Q: The target is phosphoribosyl-ATP pyrophosphatase: MAFLTELEAVIRSRRTATGAKSYTKTLFNRGTPYIAQKVGEEAVELVIAAVQGDKARIVSEAADLMYHLLVLLEANDLSLADLASELAARHN

The starting minibinder is: SEEREEAKRHTRNLIDYVKRKLPKGLRENDENMRAKIRAIRRAARGGSFRIIRRGRRLIRRARRTAKLQKRVLRRILNGFIASLEALLNSL

Backbone model:
């Protein structure tokens, strides 16, 4: 959690950054439908890796999915805290 | 509207992505199976009757596993395509 919170802060800072472009800034510039496409693509890669039992690839694709999920949340003015609150509400 | 057309474009791009990845995933699955079979044959080469018989059982299991994995992959990804096509039609 601590690292994911740090990553979220980095992603947030890149949303408003000026100067040289980054991949993250490009995602924000392209907008929510494009970011959602990227989330879907990483989910597909994770499914393939999981069905094949490729543990190393499962981790790498899950990390890619998590990264784009955080970008999607930020682009929609949502946060990791909002996600955690939703999950906590479901936990008895 | 421009927002609607962007949503359609990126939904269509994702559909195309899944359609491309399905056959690649199936081929990759077969390559993994073939690599397993080659390794089993190497390990059984020059072995006793019991070792060779075990090798043949492991090969049959590898083929069955690959067939089941491909069936599952087709089901999941074709389901994903169908859901995305429904989304596209609703836009």
């Amino acid at each position: 959690m601590a690292f994911l919170t740090e990553l979220e802060a980095v992603i947030r800072s890149r949303r408003t950054a000026t100067g040289a472009k980054s991949y993250t800034k490009t995602l924000f510039n392209r907008g929510t439908p494009y970011i959602a496409q990227k989330v879907g693509e990483e989910a597909v890669e994770l499914v393939i890796a999981a069905v094949q039992g490729d543990k190393a690839r499962i981790v790498s694709e899950a990390a890619d999915l998590m990264y784009h999920l955080l970008v999607l949340l930020e682009a929609n003015d949502l946060s990791l805290a909002d996600l955690a609150s939703e999950l906590a509400a479901r936990h008895n | 509207s421009e927002e609607r057309e962007e949503a359609k474009r990126h939904t269509r791009n994702l559909i195309d992505y899944v359609k491309r990845k399905l056959p690649k995933g199936l081929r990759e699955n077969d390559e993994n199976m073939r690599a397993k079979i080659r390794a089993i044959r190497r390990a059984a080469r020059g072995g006793s009757f019991r070792i060779i018989r075990r090798g043949r059982r492991l090969i049959r299991r590898a083929r069955r596993t690959a067939k089941l994995q491909k069936r599952v992959l087709r089901r999941i990804l074709n389901g994903f395509i169908a859901s995305l096509e429904a989304l596209l039609n609703s836009l």

A: All structures and binding outcomes here are computed predictions, not experimental measurements.

Q: What does Y17W do in the binder's first helix?

A: It is predicted to leave binding about the same. Tyr17 lies against the target's Glu41 and Val44 and hydrogen-bonds to Glu45. Tryptophan loses that bond but rests on all three, while binder Leu77 reaches Val44, so extra packing may offset the loss. The starting design remains the template, the design on which changes are made.

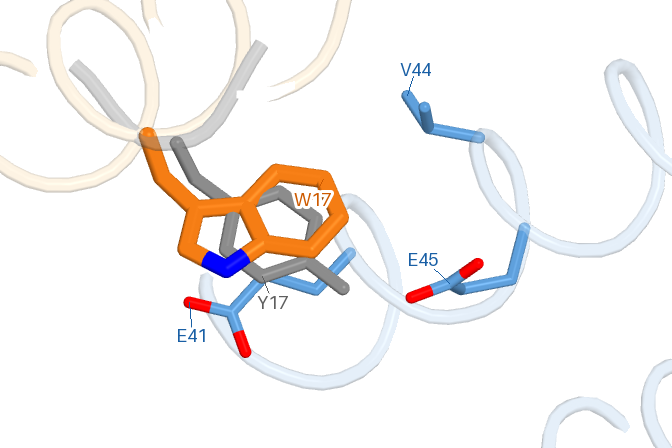
Y17W, with the old side chain in gray, the new one in orange, and target Glu41, Val44 and Glu45 in blue. Here and below, any dashes link polar atoms that lie close in one sampled model; the text counts only contacts that most of the models share.

Q: What about E6S+V18R+I76L?

A: Together they are predicted to weaken binding greatly, and are dropped. Beforehand, binder Glu6 and Val18 only graze target Pro33 and Val44, respectively, while Ile76 in the second helix sits on target Val47. Afterward, the binder cannot be placed reliably, and no single change can be blamed.

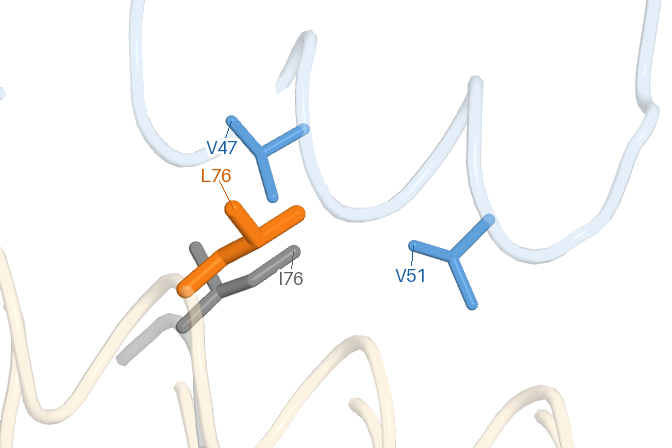
I76L, with target Val47 and Val51.

Q: How does H10W fare?

A: Binding is predicted to weaken, so His10 stays. This first-helix histidine nestles against target Pro33 and Tyr34 and hydrogen-bonds to Gln37. Tryptophan may be too bulky to do the same, though its modelled complex is too uncertain to show contacts.

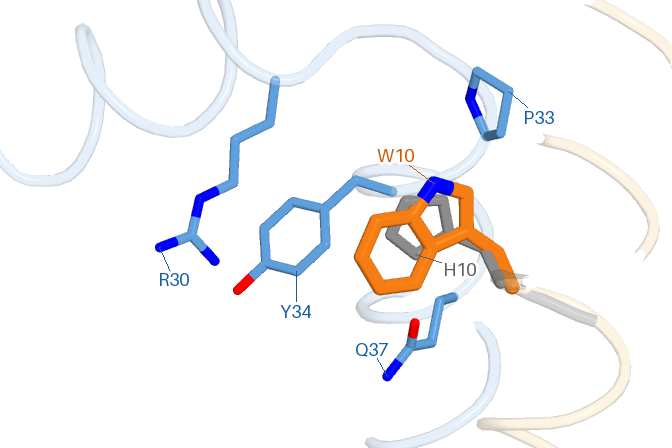
H10W, with target Arg30, Pro33, Tyr34 and Gln37.

Q: And E28Q, further along that helix?

A: Predicted binding holds about steady, and the template is unchanged. Glu28 packs against and hydrogen-bonds to target Gln52, and forms a salt bridge with target Arg57. Neutral glutamine merely brushes Gln52, which suggests that those interactions add little net benefit.

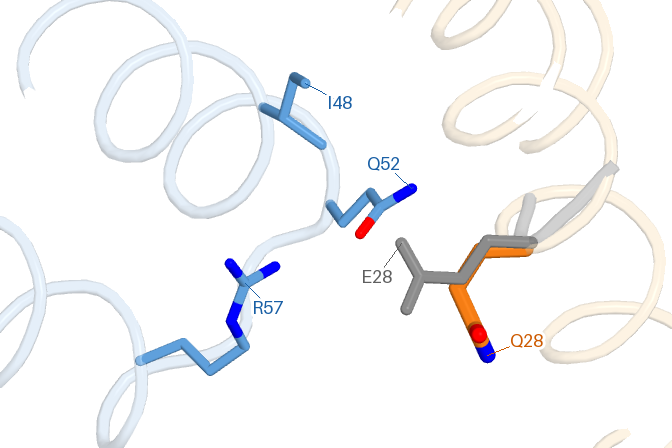
E28Q, with target Ile48, Gln52 and Arg57.

Q: What comes of K21R?

A: This step is predicted to strengthen binding, and gives the new template. In the first helix, Lys21 forms a salt bridge with target Glu45 and touches Ile48, close to the like charge of target Arg57. Arginine keeps all this and also packs against Glu45, while binder Val72 and Leu73 gain contact with target Val51. Its broad, flat charged group may seat the helices more snugly.

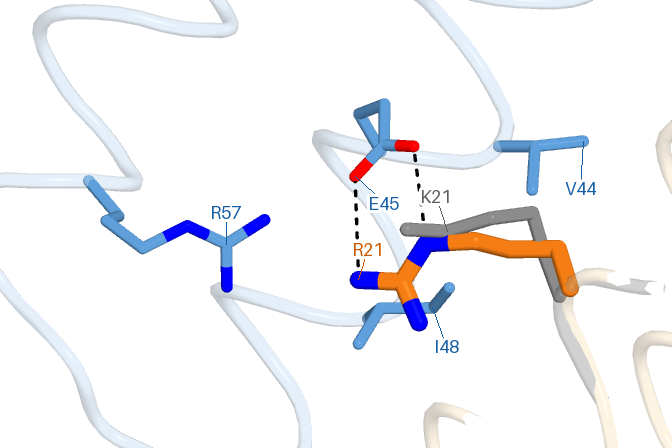
K21R, with target Val44, Glu45, Ile48 and Arg57.

Q: What happens with L73K in the second helix?

A: It is predicted to weaken binding sharply and is discarded. Leu73 covers target Ile48 and Val51. Lysine keeps Val51 and hydrogen-bonds to target Gln52, but leaves Ile48, and binder Glu28 loses its own bond to Gln52. A charged side chain seems a poor match for this nonpolar patch.

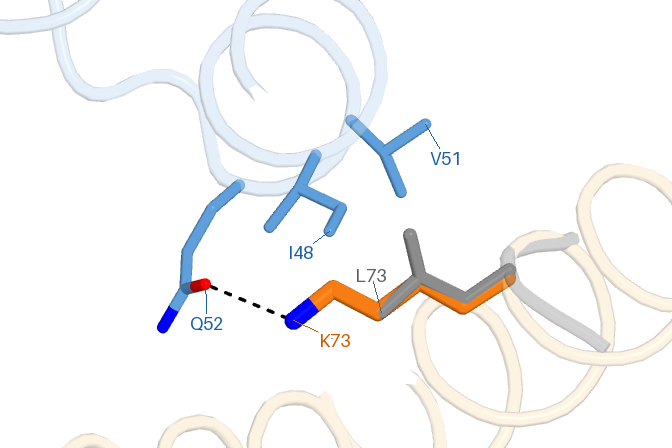
L73K, with target Ile48, Val51 and Gln52.

Q: How about L14F?

A: The change is predicted to weaken binding, so it is not kept. Leu14, in the first helix, fits against target Gly40 and Glu41. Phenylalanine touches both and adds target Val44. Glycine lets a neighboring helix come close, and a large rigid ring may disturb that fit despite the added contact.

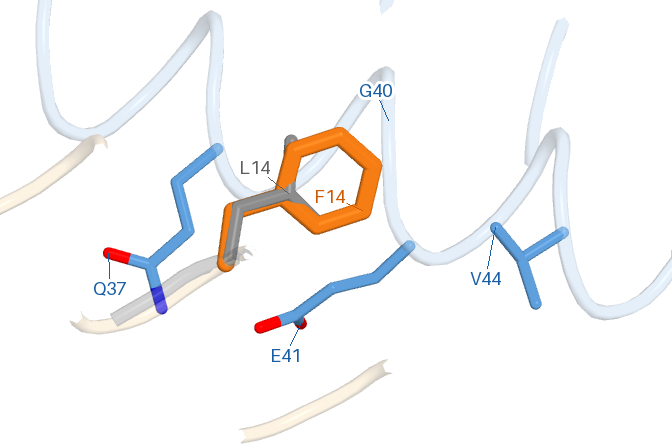
L14F, with target Gln37, Gly40, Glu41 and Val44.

Q: And L14M at the same position?

A: Methionine is predicted to weaken binding greatly, and Leu14 remains. The side chain still meets target Gly40 and Glu41. Elsewhere, binder Phe80 gains target Val47, while binder Leu73 loses target Val51. Both replacements are hydrophobic, so leucine's particular shape probably matters, though the contacts do not explain the size of this loss.

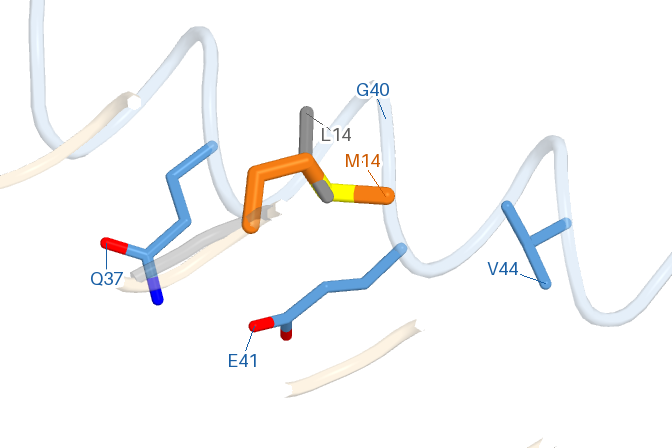
L14M, with target Gln37, Gly40, Glu41 and Val44.

Q: What does F80N do?

A: It is predicted to weaken binding and is set aside. Phe80, in the second helix, leans on target Val44, which asparagine hardly reaches. A small polar amide presumably cannot shield the valine from water as the ring does.

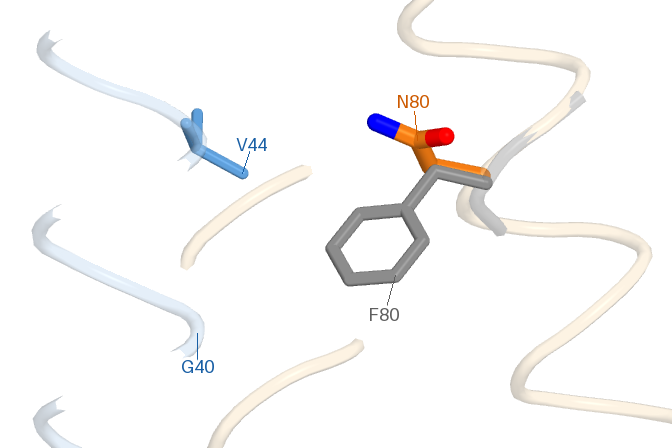
F80N, with target Gly40 and Val44.

Q: What is the effect of N29Q?

A: Binding is predicted to weaken, so the template keeps Asn29. This first-helix residue skims target Gln52, and glutamine skims both Gln52 and Val51. Meanwhile, binder Val72 and Leu73 lose their packing against Val51, so the longer side chain may unsettle the neighboring helix.

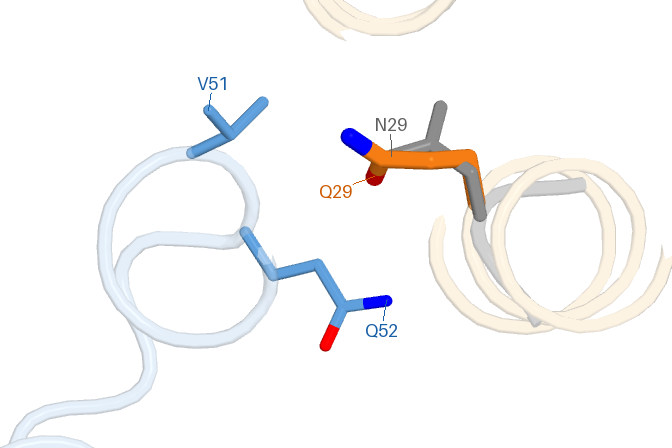
N29Q, with target Val51 and Gln52.

Q: And A7F, near the start of the first helix?

A: It is predicted to strengthen binding and joins the template. Ala7 scarcely reaches target Pro33, whereas phenylalanine rests against it. Binder Glu6 also settles onto Pro33, although binder Val72 loses target Val51. Aromatic rings pair well with proline, which plausibly secures this end of the interface.

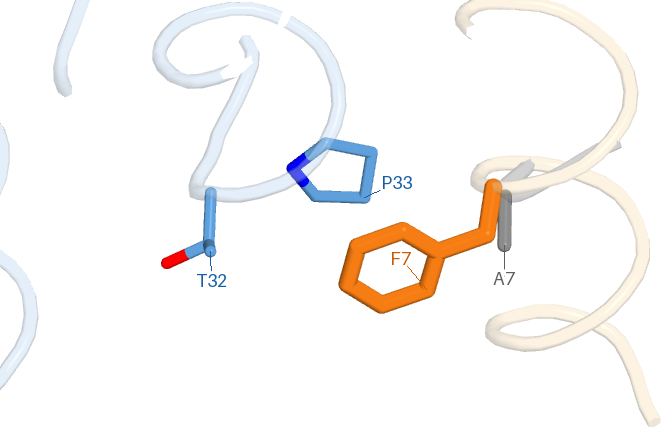
A7F, with target Thr32 and Pro33.

Q: What about I51A in the binder's second helix?

A: Predicted binding is essentially unchanged, and the template stays as it is. Neither isoleucine nor alanine makes lasting contact with the target here, which probably explains the indifference.

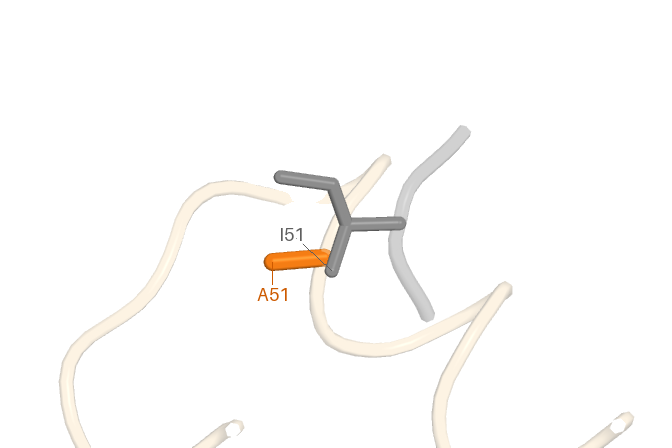
I51A, with no target residue near enough to be drawn.

Q: How does Y17H turn out?

A: This change is predicted to weaken binding and is not adopted. In the template, Tyr17 lies on target Glu41 and hydrogen-bonds to Glu45. Histidine retains only Glu41, while binder Phe80 picks up target Val47. Tryptophan also lacks the bond but is tolerated, so a ring large enough to reach Glu45 may matter more than the bond itself.

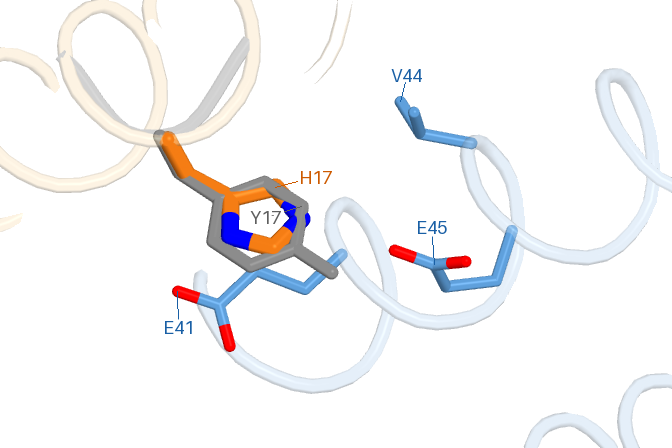
Y17H, with target Glu41, Val44 and Glu45.

Q: What follows from Q69F?

A: Binding is predicted to weaken severely, so Gln69 stays. From the second helix, it both touches target Val51 and hydrogen-bonds to its backbone. Phenylalanine preserves the touch but cannot make the bond, a likely reason for the loss, even though binder Tyr17 regains target Val44.

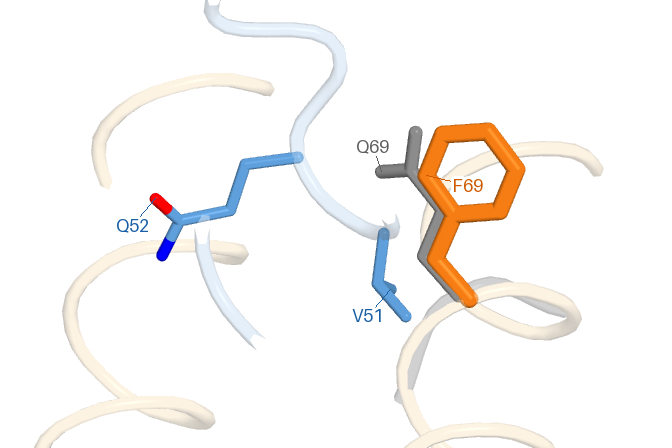
Q69F, with target Val51 and Gln52.

Q: And E28L?

A: Leucine is predicted to weaken binding by a wide margin and is rejected. It trades Glu28's hydrogen bond to target Gln52 for simple packing, while binder Tyr17 gains target Val44. Since E28Q loses the same bond at no clear cost, the trouble may be a nonpolar group in polar surroundings.

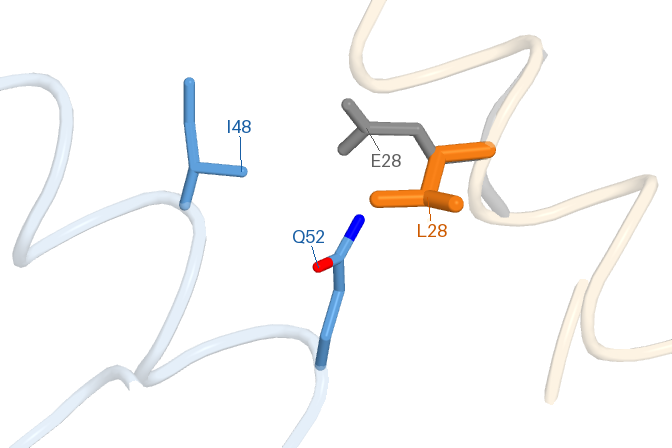
E28L, with target Ile48 and Gln52.

Q: What does N32F do in the first helix?

A: It makes little difference to predicted binding and is not carried forward. Asn32 only grazes target Gln52, whereas phenylalanine lies against it. Binder Asn29 also gains a hydrogen bond to Gln52, and binder Val72 meets target Val51. Added contacts evidently need not improve a design.

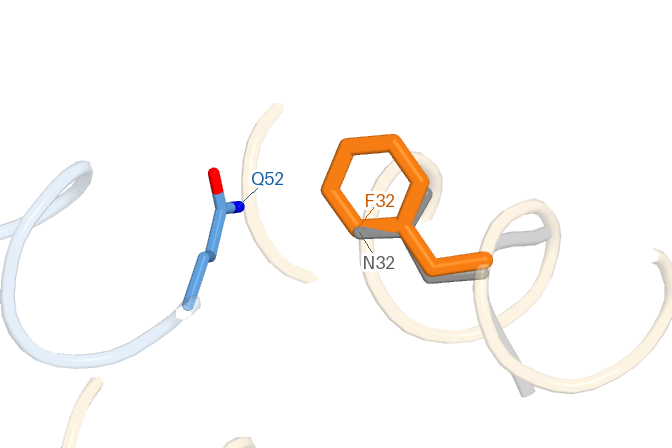
N32F, with target Gln52.

Q: How about N29I+M33R+L68R?

A: The combination is predicted to strengthen binding and becomes the template. Ile29, like the asparagine before it, just brushes target Gln52. Positions 33 and 68, in the first and second helices, have no stable target contact before or after. Binder Tyr17 and Leu77 both gain packing against target Val44, hinting at an indirect adjustment, but the contacts reveal no cause and no single change can take the credit.

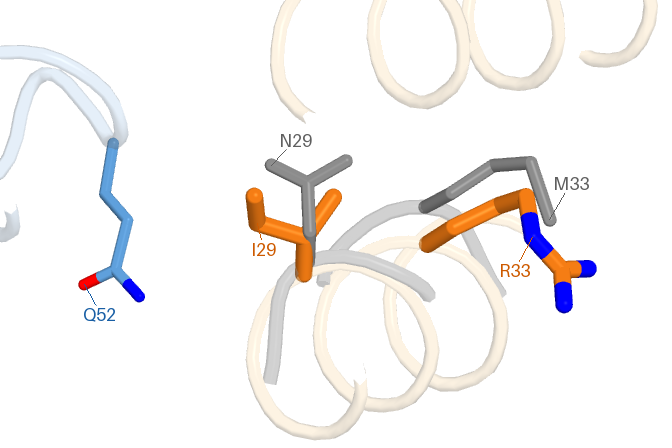
N29I and M33R, with target Gln52.

Q: Which design is best overall?

A: The one carrying A7F+K21R+N29I+M33R+L68R. These changes are predicted to strengthen binding greatly over the start, and the interface is modelled with confidence.

Its sequence is: SEEREEFKRHTRNLIDYVKRRLPKGLREIDENRRAKIRAIRRAARGGSFRIIRRGRRLIRRARRTAKRQKRVLRRILNGFIASLEALLNSL

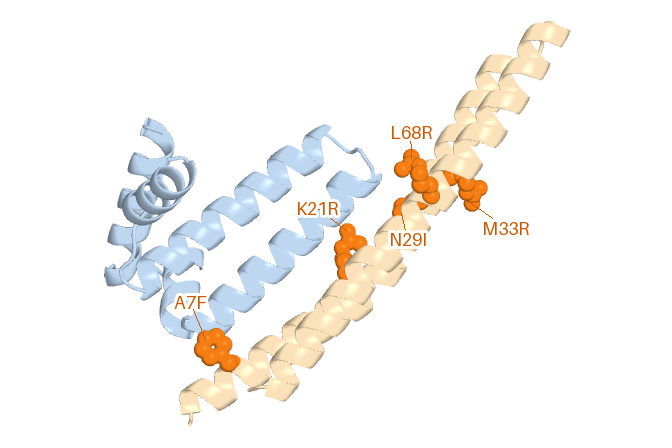
The whole final complex, with the target in pale blue, the binder in pale orange, and side chains that differ from the start as orange spheres.

Q: What does this target want from a binder?

A: Along the binder's first helix, the predictions favor an aromatic ring at position 7 against target Pro33, histidine at 10 bonding to target Gln37, and leucine at 14 over target Gly40 and Glu41. They also favor a large aromatic at 17 and arginine at 21, both reaching target Glu45, and a polar residue at 28 beside target Gln52.

On the second helix, they favor Gln69 bonding to the backbone of target Val51, with hydrophobic Leu73, Ile76, Leu77 and Phe80 covering the target's Val44, Val47, Ile48 and Val51. Binder Ile29, Arg33 and Arg68 are supported only as a set.

The predictions argue against tryptophan at binder position 10, phenylalanine or methionine at 14, histidine at 17 and glutamine at 29. They also discourage nonpolar replacements at 28 and 69, and charged or polar ones at 73 and 80.